A tyrosine on one of the target's helices is the landmark of this binding site, with binder side chains gathered around it and binder backbone hydrogen-bonded to it. The target is a DUF934 domain-containing protein from Burkholderiales, and its partner is a 73-residue minibinder. Every structure and effect described here comes from comparing computed models of the interface, and none has been measured.

Target sequence: MPEASHPDHLIRAGRLQADDARLFTPEADGPADQTPPDEPGWLVTLATWKAAAATLRARRHPVGVQLPPDARLDELTGPDGELDRAALSFIAIEFPVYTDGRGYSLAQLLRRRYGWDGELRAVGDVMIDTIHYQARVGFDSFLVKPGHDPQRALAAFRTFSVHYQHTYPAPLAA

Starting binder: RLRERLREIARIYRERGDYAEAARRFQELYREYGLYADADGFEFRSREDFEGNLGLFLHFSDPLIERIERRAQ

Co-folded model of the target and the binder:
């Protein structure tokens, strides 16, 4: 199965496509503010963003930022308290387990309070059973977990998208 | 069972108006069923956060609820 790790696992814009984002891993013995080359397609951790924000904001090519579930969104904003839409190509939220409510809460905050209108990607423990619940809270792309069938995940997502594609779900009403 | 526990939390919140008890019970479920990866516990950021999470979990399908229950064993 030499191409199994290459199959298209990213659901984006209603299509299955390759994940061509590259996660930057700083050298362990190097400075904390290391950054990837100024090229398209780089994804950095929140830790790298915190350490190197000024450099990352000055790039010709924006970066994606991957948030852990305990992320503080004020670590992602600039001095004005706003998200830098020009510097951020997308925001990814990591799900260590598919039930982690913190990722759902971050998505709602980003959409409702921070007005993020860019791509919001679910990564990590992302599987067919949970994708439409993630879409309901504001995620619009999904990196399907290795070992799961991405074609079945896309089919399930398409069924959900026809039903709910034009709105975010409201919170539980009293 | 997890679904019945979630429904009871919803009744406490919606019918009795008791947010503190509903939030406490939902936080107990998070720990009991391993619904998060953090050993230090889970706190809701706001009532809106609690409502969003509860609404989400109430809509989980039976197969998903059963998967969560199996994982907790």

That tyrosine is Tyr133, and at the start it is surrounded by the binder's Leu56, His59, Phe60, Ser61 and Leu64. The binder's third helix lies against the target helix bearing Ser105 and also meets Pro171 and Leu172 in the target's tail. Its fourth helix and the loop around Leu35 engage the target loop containing Tyr98 and Thr99. Each mutant is made from, and compared with, the best design so far, called the reference.

## Arg14 to asparagine

R14N is predicted to be tolerated, ranking about level with the reference, and is not kept. Arg14, in the binder's first helix, only grazes the target's Leu172, Ala173 and Ala174. Asparagine makes no consistent contact, and the binder's Glu51 also leaves Leu172, apparently at little cost.

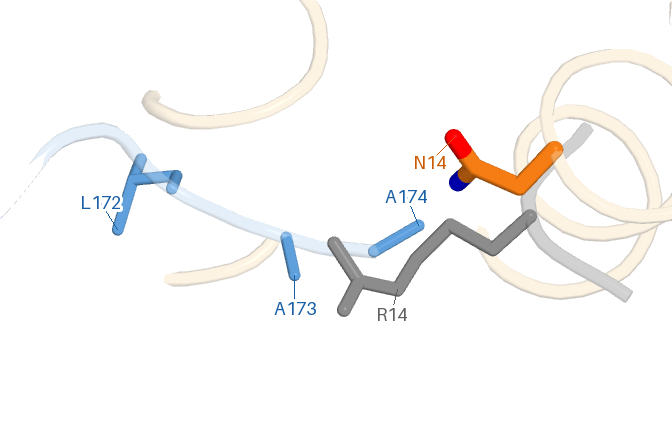
R14N beside target Leu172, Ala173 and Ala174, with the old side chain in gray, the new one in orange and target residues in blue. Only one of the repeated predictions is pictured each time, with dashes for its possible hydrogen bonds; the description keeps to bonds found in a majority of the models.

## Arg14 to leucine

R14L ranks lower, and the binder can no longer be placed reliably on the target. Losing arginine's faint contacts cannot explain this, since asparagine does without them. The position may simply prefer a polar side chain to a greasy one.

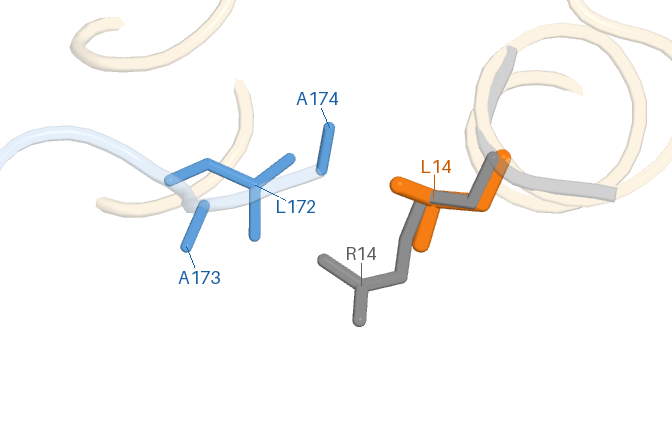
R14L laid onto the reference pose, near target Leu172, Ala173 and Ala174.

## Leu54 to proline

With L54P, predicted affinity falls steeply. Leu54, in the binder's third helix, rests against the target's Leu172, whereas the mutant has no dependable binding arrangement. Proline removes much of that hydrophobic reach and lacks the backbone NH that a helix needs, so either effect could be responsible.

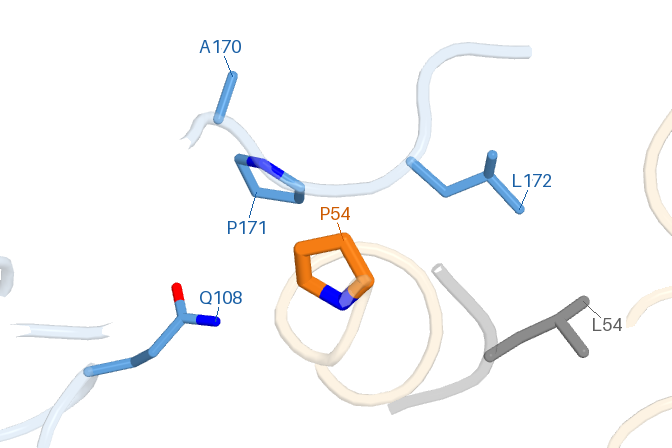
L54P laid onto the reference pose, with target Gln108, Ala170, Pro171 and Leu172.

## Tyr36 to tryptophan

Y36W leaves predicted binding essentially unchanged, so the reference stays. Tyr36 sits in a binder loop against the target's Asp100. Tryptophan only brushes Val97, Asp100 and Arg102, while the binder's Tyr30 gains contact with target Gly101. The larger ring seems to find no snug place to sit.

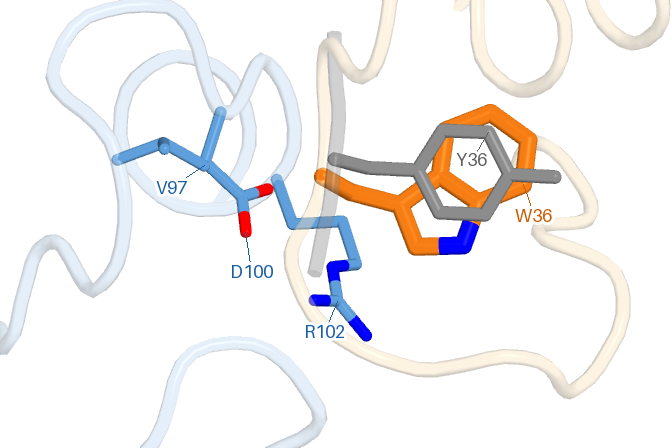
Y36W beside target Val97, Asp100 and Arg102.

## Phe60 to glutamine

F60Q is predicted to be severely damaging. Phe60, in the loop after the binder's third helix, lies against the target's Tyr133, and with glutamine there the docking becomes uncertain. A flexible polar amide is probably a poor substitute for a broad nonpolar face next to that tyrosine.

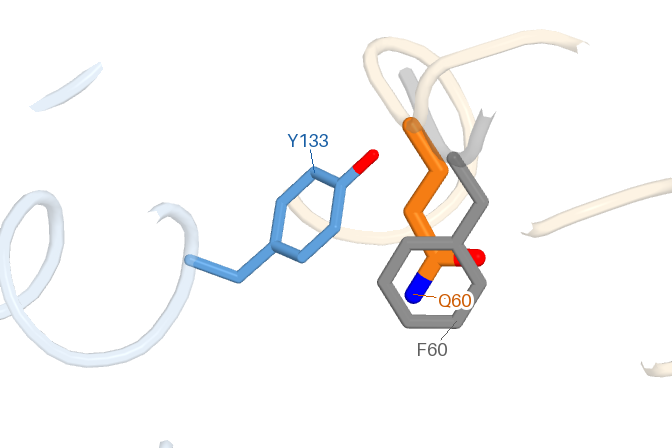
F60Q beside target Tyr133.

## Phe60 to valine

The F60V mutant is predicted to bind more weakly, and it too lacks a well-defined position on the target. Valine costs less than glutamine, which suggests that hydrophobicity counts beside target Tyr133. It still falls short of phenylalanine, so the ring's size or flatness probably matters too.

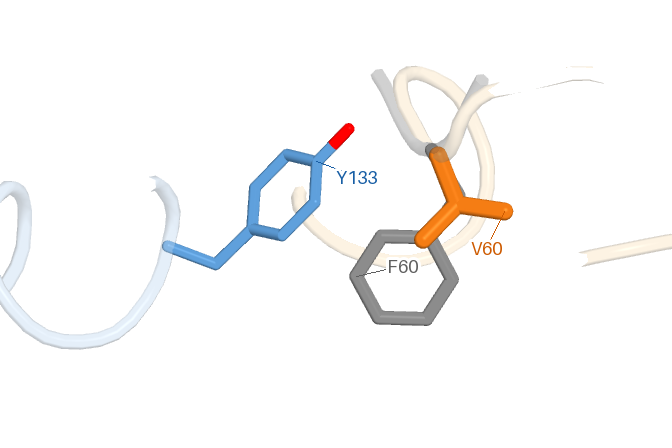
F60V beside target Tyr133.

## Ile68 to glutamate

I68E reduces predicted binding. Ile68, in the binder's fourth helix, leans on the target's Thr99, and the mutant yields no trustworthy model of the complex. A likely reason is that a carboxylate pays heavily for shedding water in a spot where isoleucine packs comfortably.

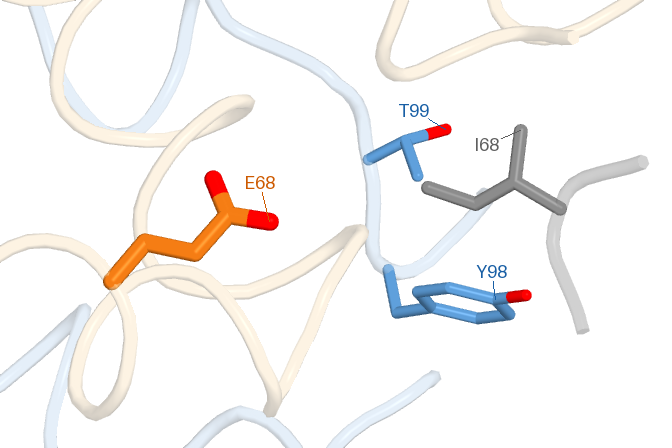
I68E laid onto the reference pose, near target Tyr98 and Thr99.

## Leu54 to glutamine

L54Q ranks far lower. Leucine's contact with target Leu172 again gives way to a complex whose geometry is in doubt. Glutamine suits helices well, so helix breaking cannot explain both this result and the proline one. The shared problem appears to be the loss of leucine-to-leucine packing.

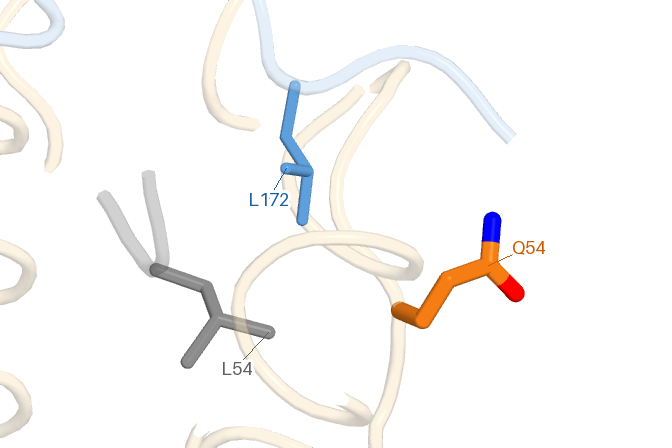
L54Q laid onto the reference pose, next to target Leu172.

## Arg14 to lysine

Predicted binding is about the same with R14K, and the starting design remains the reference. Lysine gives up arginine's light touch on the target's tail. Elsewhere, binder Tyr30 reaches target Gly101 and binder Glu51 loses target Leu172. With lysine and asparagine both tolerated, polarity looks more important than charge at this position.

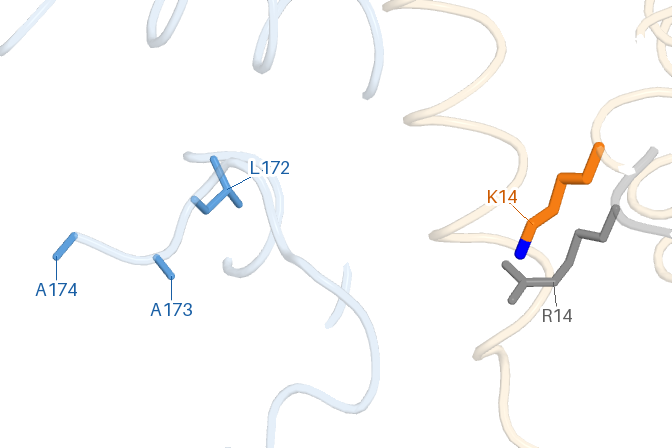
R14K near target Leu172, Ala173 and Ala174.

## Gly52 to valine

G52V is predicted to be advantageous and becomes the reference. Gly52, in the binder's third helix, scarcely reaches the target's Gln108 and Pro171, while valine settles against Gln108. The added side chain plausibly fills a gap, and replacing a flexible glycine may also steady the helix.

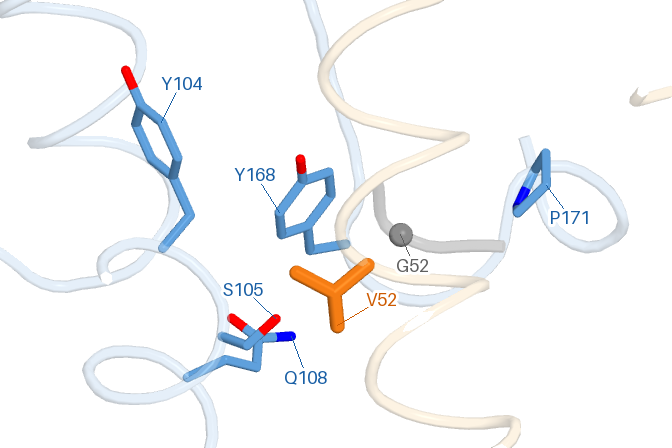
G52V among target Tyr104, Ser105, Gln108, Tyr168 and Pro171.

## Arg45 to leucine

Predicted affinity falls with R45L. In the current reference, this binder loop arginine hydrogen-bonds to the backbone of the target's Ala71. Leucine is shorter, has no side-chain donor and holds no lasting contact with the target, which probably accounts for the loss.

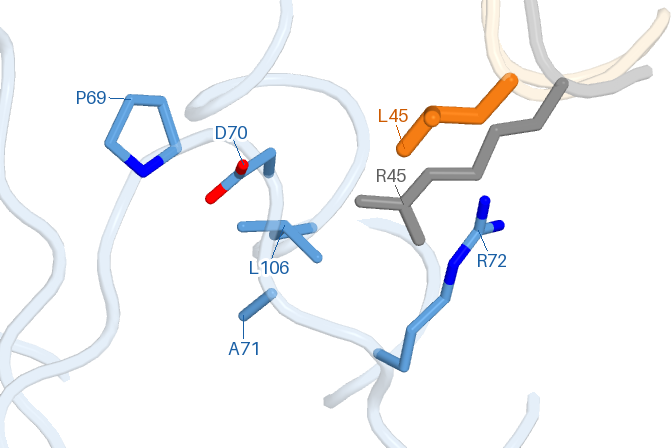
R45L near target Pro69, Asp70, Ala71, Arg72 and Leu106.

## Tyr36 to lysine

Y36K ranks far higher and joins G52V in the reference. In the G52V design, the binder's Tyr36 only skims target Val97, Thr99, Asp100 and Arg102, whereas lysine lies against Asp100 and Arg102. Its positive charge may suit Asp100, although it also sits close to the like charge of Arg102, so simple attraction is an incomplete explanation.

Some of the benefit may arise elsewhere. Binder Tyr30 gains a hydrogen bond to the backbone of target Gly101 as binder Asn53 loses one. The binder's Val52 and Arg71 add packing with target Ser105 and Thr99 respectively, while its Ile68 parts from Tyr98.

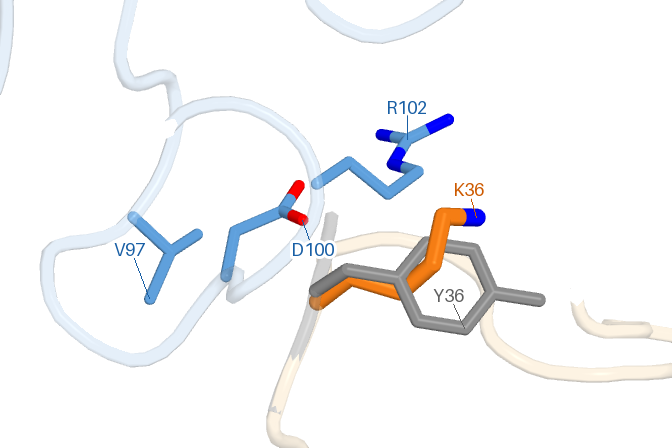
Y36K beside target Val97, Asp100 and Arg102.

## Asp49 to alanine

The D49A mutant is predicted to bind much more weakly. Aspartate and alanine alike make only marginal contact with target Ser105 from the binder's third helix, so local contacts do not explain the drop. The whole binder shifts, however: its Leu35 loses backbone hydrogen bonds with target Thr99 and Asp100, and its Tyr30 loses the bond to Gly101. New contacts, including a hydrogen bond from binder Asp38 to Ser105, do not compensate. Asp49 may help hold the binder in register.

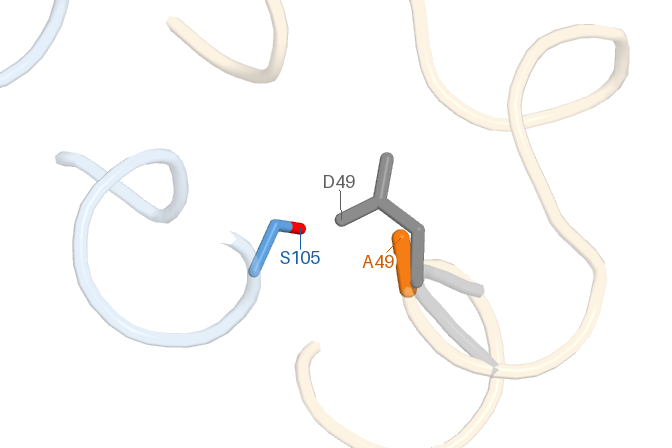
D49A near target Ser105, with the earlier binder laid onto the new pose.

## Asn53 to glutamate

N53E improves predicted binding and is carried forward with Y36K/G52V. Like asparagine, this third-helix glutamate touches the target's Gly101 and hydrogen-bonds to Ser105, but it also packs against that serine. Its extra length may seat the helix better, since binder Leu56, Phe57 and Leu64 gain contacts with target Val137, Gly101 and Thr130 respectively. In exchange, binder Lys36 lets go of target Asp100, and binder Arg45 of target Asp70.

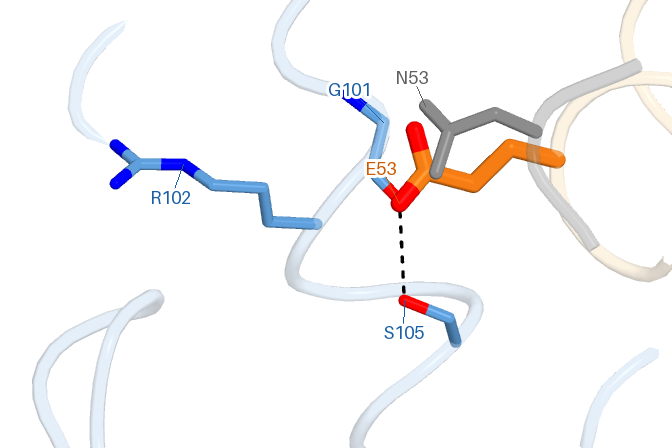
N53E beside target Gly101, Arg102 and Ser105.

## Phe44 to glutamate

F44E is predicted to be damaging. Neither side chain at this binder loop position keeps contact with the target, so the effect is presumably indirect, perhaps through the binder's own packing. The hydrogen bonds from binder Tyr30 and Leu35 to the target's Thr99 to Gly101 stretch disappear. New ones from binder Gly34 to Thr99 and from binder His59 to target Arg136 do not make up the difference.

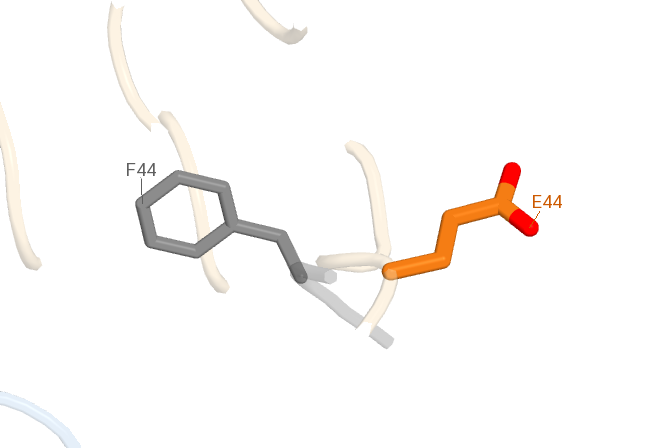
F44E, with no target residue close enough to be drawn.

## Leu64 to phenylalanine

L64F ranks lower than the reference. Leu64, in the binder's fourth helix, nestles among the target's Tyr98, Thr130 and Tyr133. Phenylalanine keeps both tyrosines but trades Thr130 for Asp129, and binder Leu56, Phe57 and Arg67 lose their packing with target Val137, Gly101 and Met127 respectively. The ring may be bulky enough to prop the surfaces apart.

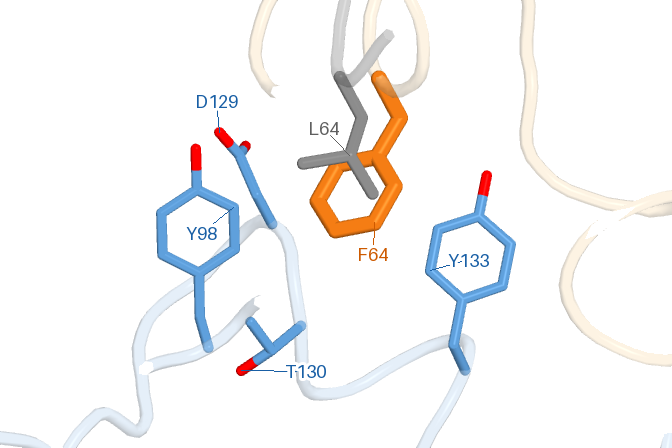
L64F among target Tyr98, Asp129, Thr130 and Tyr133.

## Arg71 to phenylalanine

With R71F, predicted binding is greatly reduced. Arg71, in the binder's fourth helix, both hydrogen-bonds to and rests on the target's Thr99, whereas phenylalanine merely grazes Tyr98. The binder's third helix also loses packing with target Gly101, Ser105 and Val137, though binder Arg14 and Ile68 pick up contacts. The arginine seems to serve as a polar anchor that a hydrocarbon ring cannot replace.

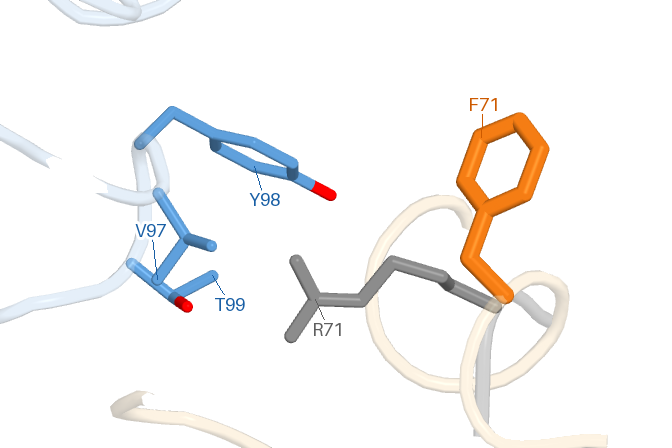
R71F near target Val97, Tyr98 and Thr99.

## What the target wants from a binder

The best design overall is Y36K/G52V/N53E, which ranks far higher than the starting binder and has a confidently predicted interface.

Final binder: RLRERLREIARIYRERGDYAEAARRFQELYREYGLKADADGFEFRSREDFEVELGLFLHFSDPLIERIERRAQ

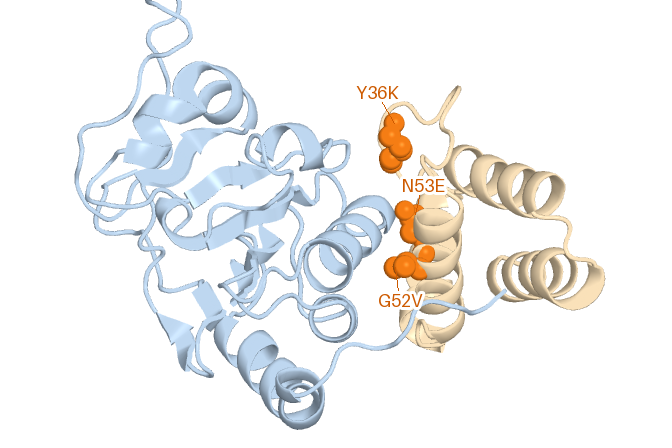
The whole final complex, with the target in pale blue, the binder in pale orange and the Y36K/G52V/N53E side chains as orange spheres.

The predictions favor well-fitted hydrophobic side chains on the binder: Leu54 against the target's Leu172, aromatic Phe60 against Tyr133, Leu64 between Tyr98 and Tyr133, and Ile68 against Thr99. Facing the target helix around Ser105, they prefer valine to glycine at binder position 52 and glutamate to asparagine at 53.

They also favor long, basic binder residues at particular spots: Lys36 near the target's Asp100 and Arg102, the largest single gain, Arg45 at the backbone of Ala71, and Arg71 on Thr99. The binder's Phe44 and Asp49 look worth keeping despite little direct contact, because the replacements tried at both cost Leu35 its backbone pairing with the target. Binder position 14 accepts each of the polar residues tried.

By these predictions, a binder should avoid proline at 54, polar residues at 54, 60 or 68, and nonpolar ones at 14, 45 or 71. Size appears to matter as well, with valine too small at 60 and phenylalanine too large at 64.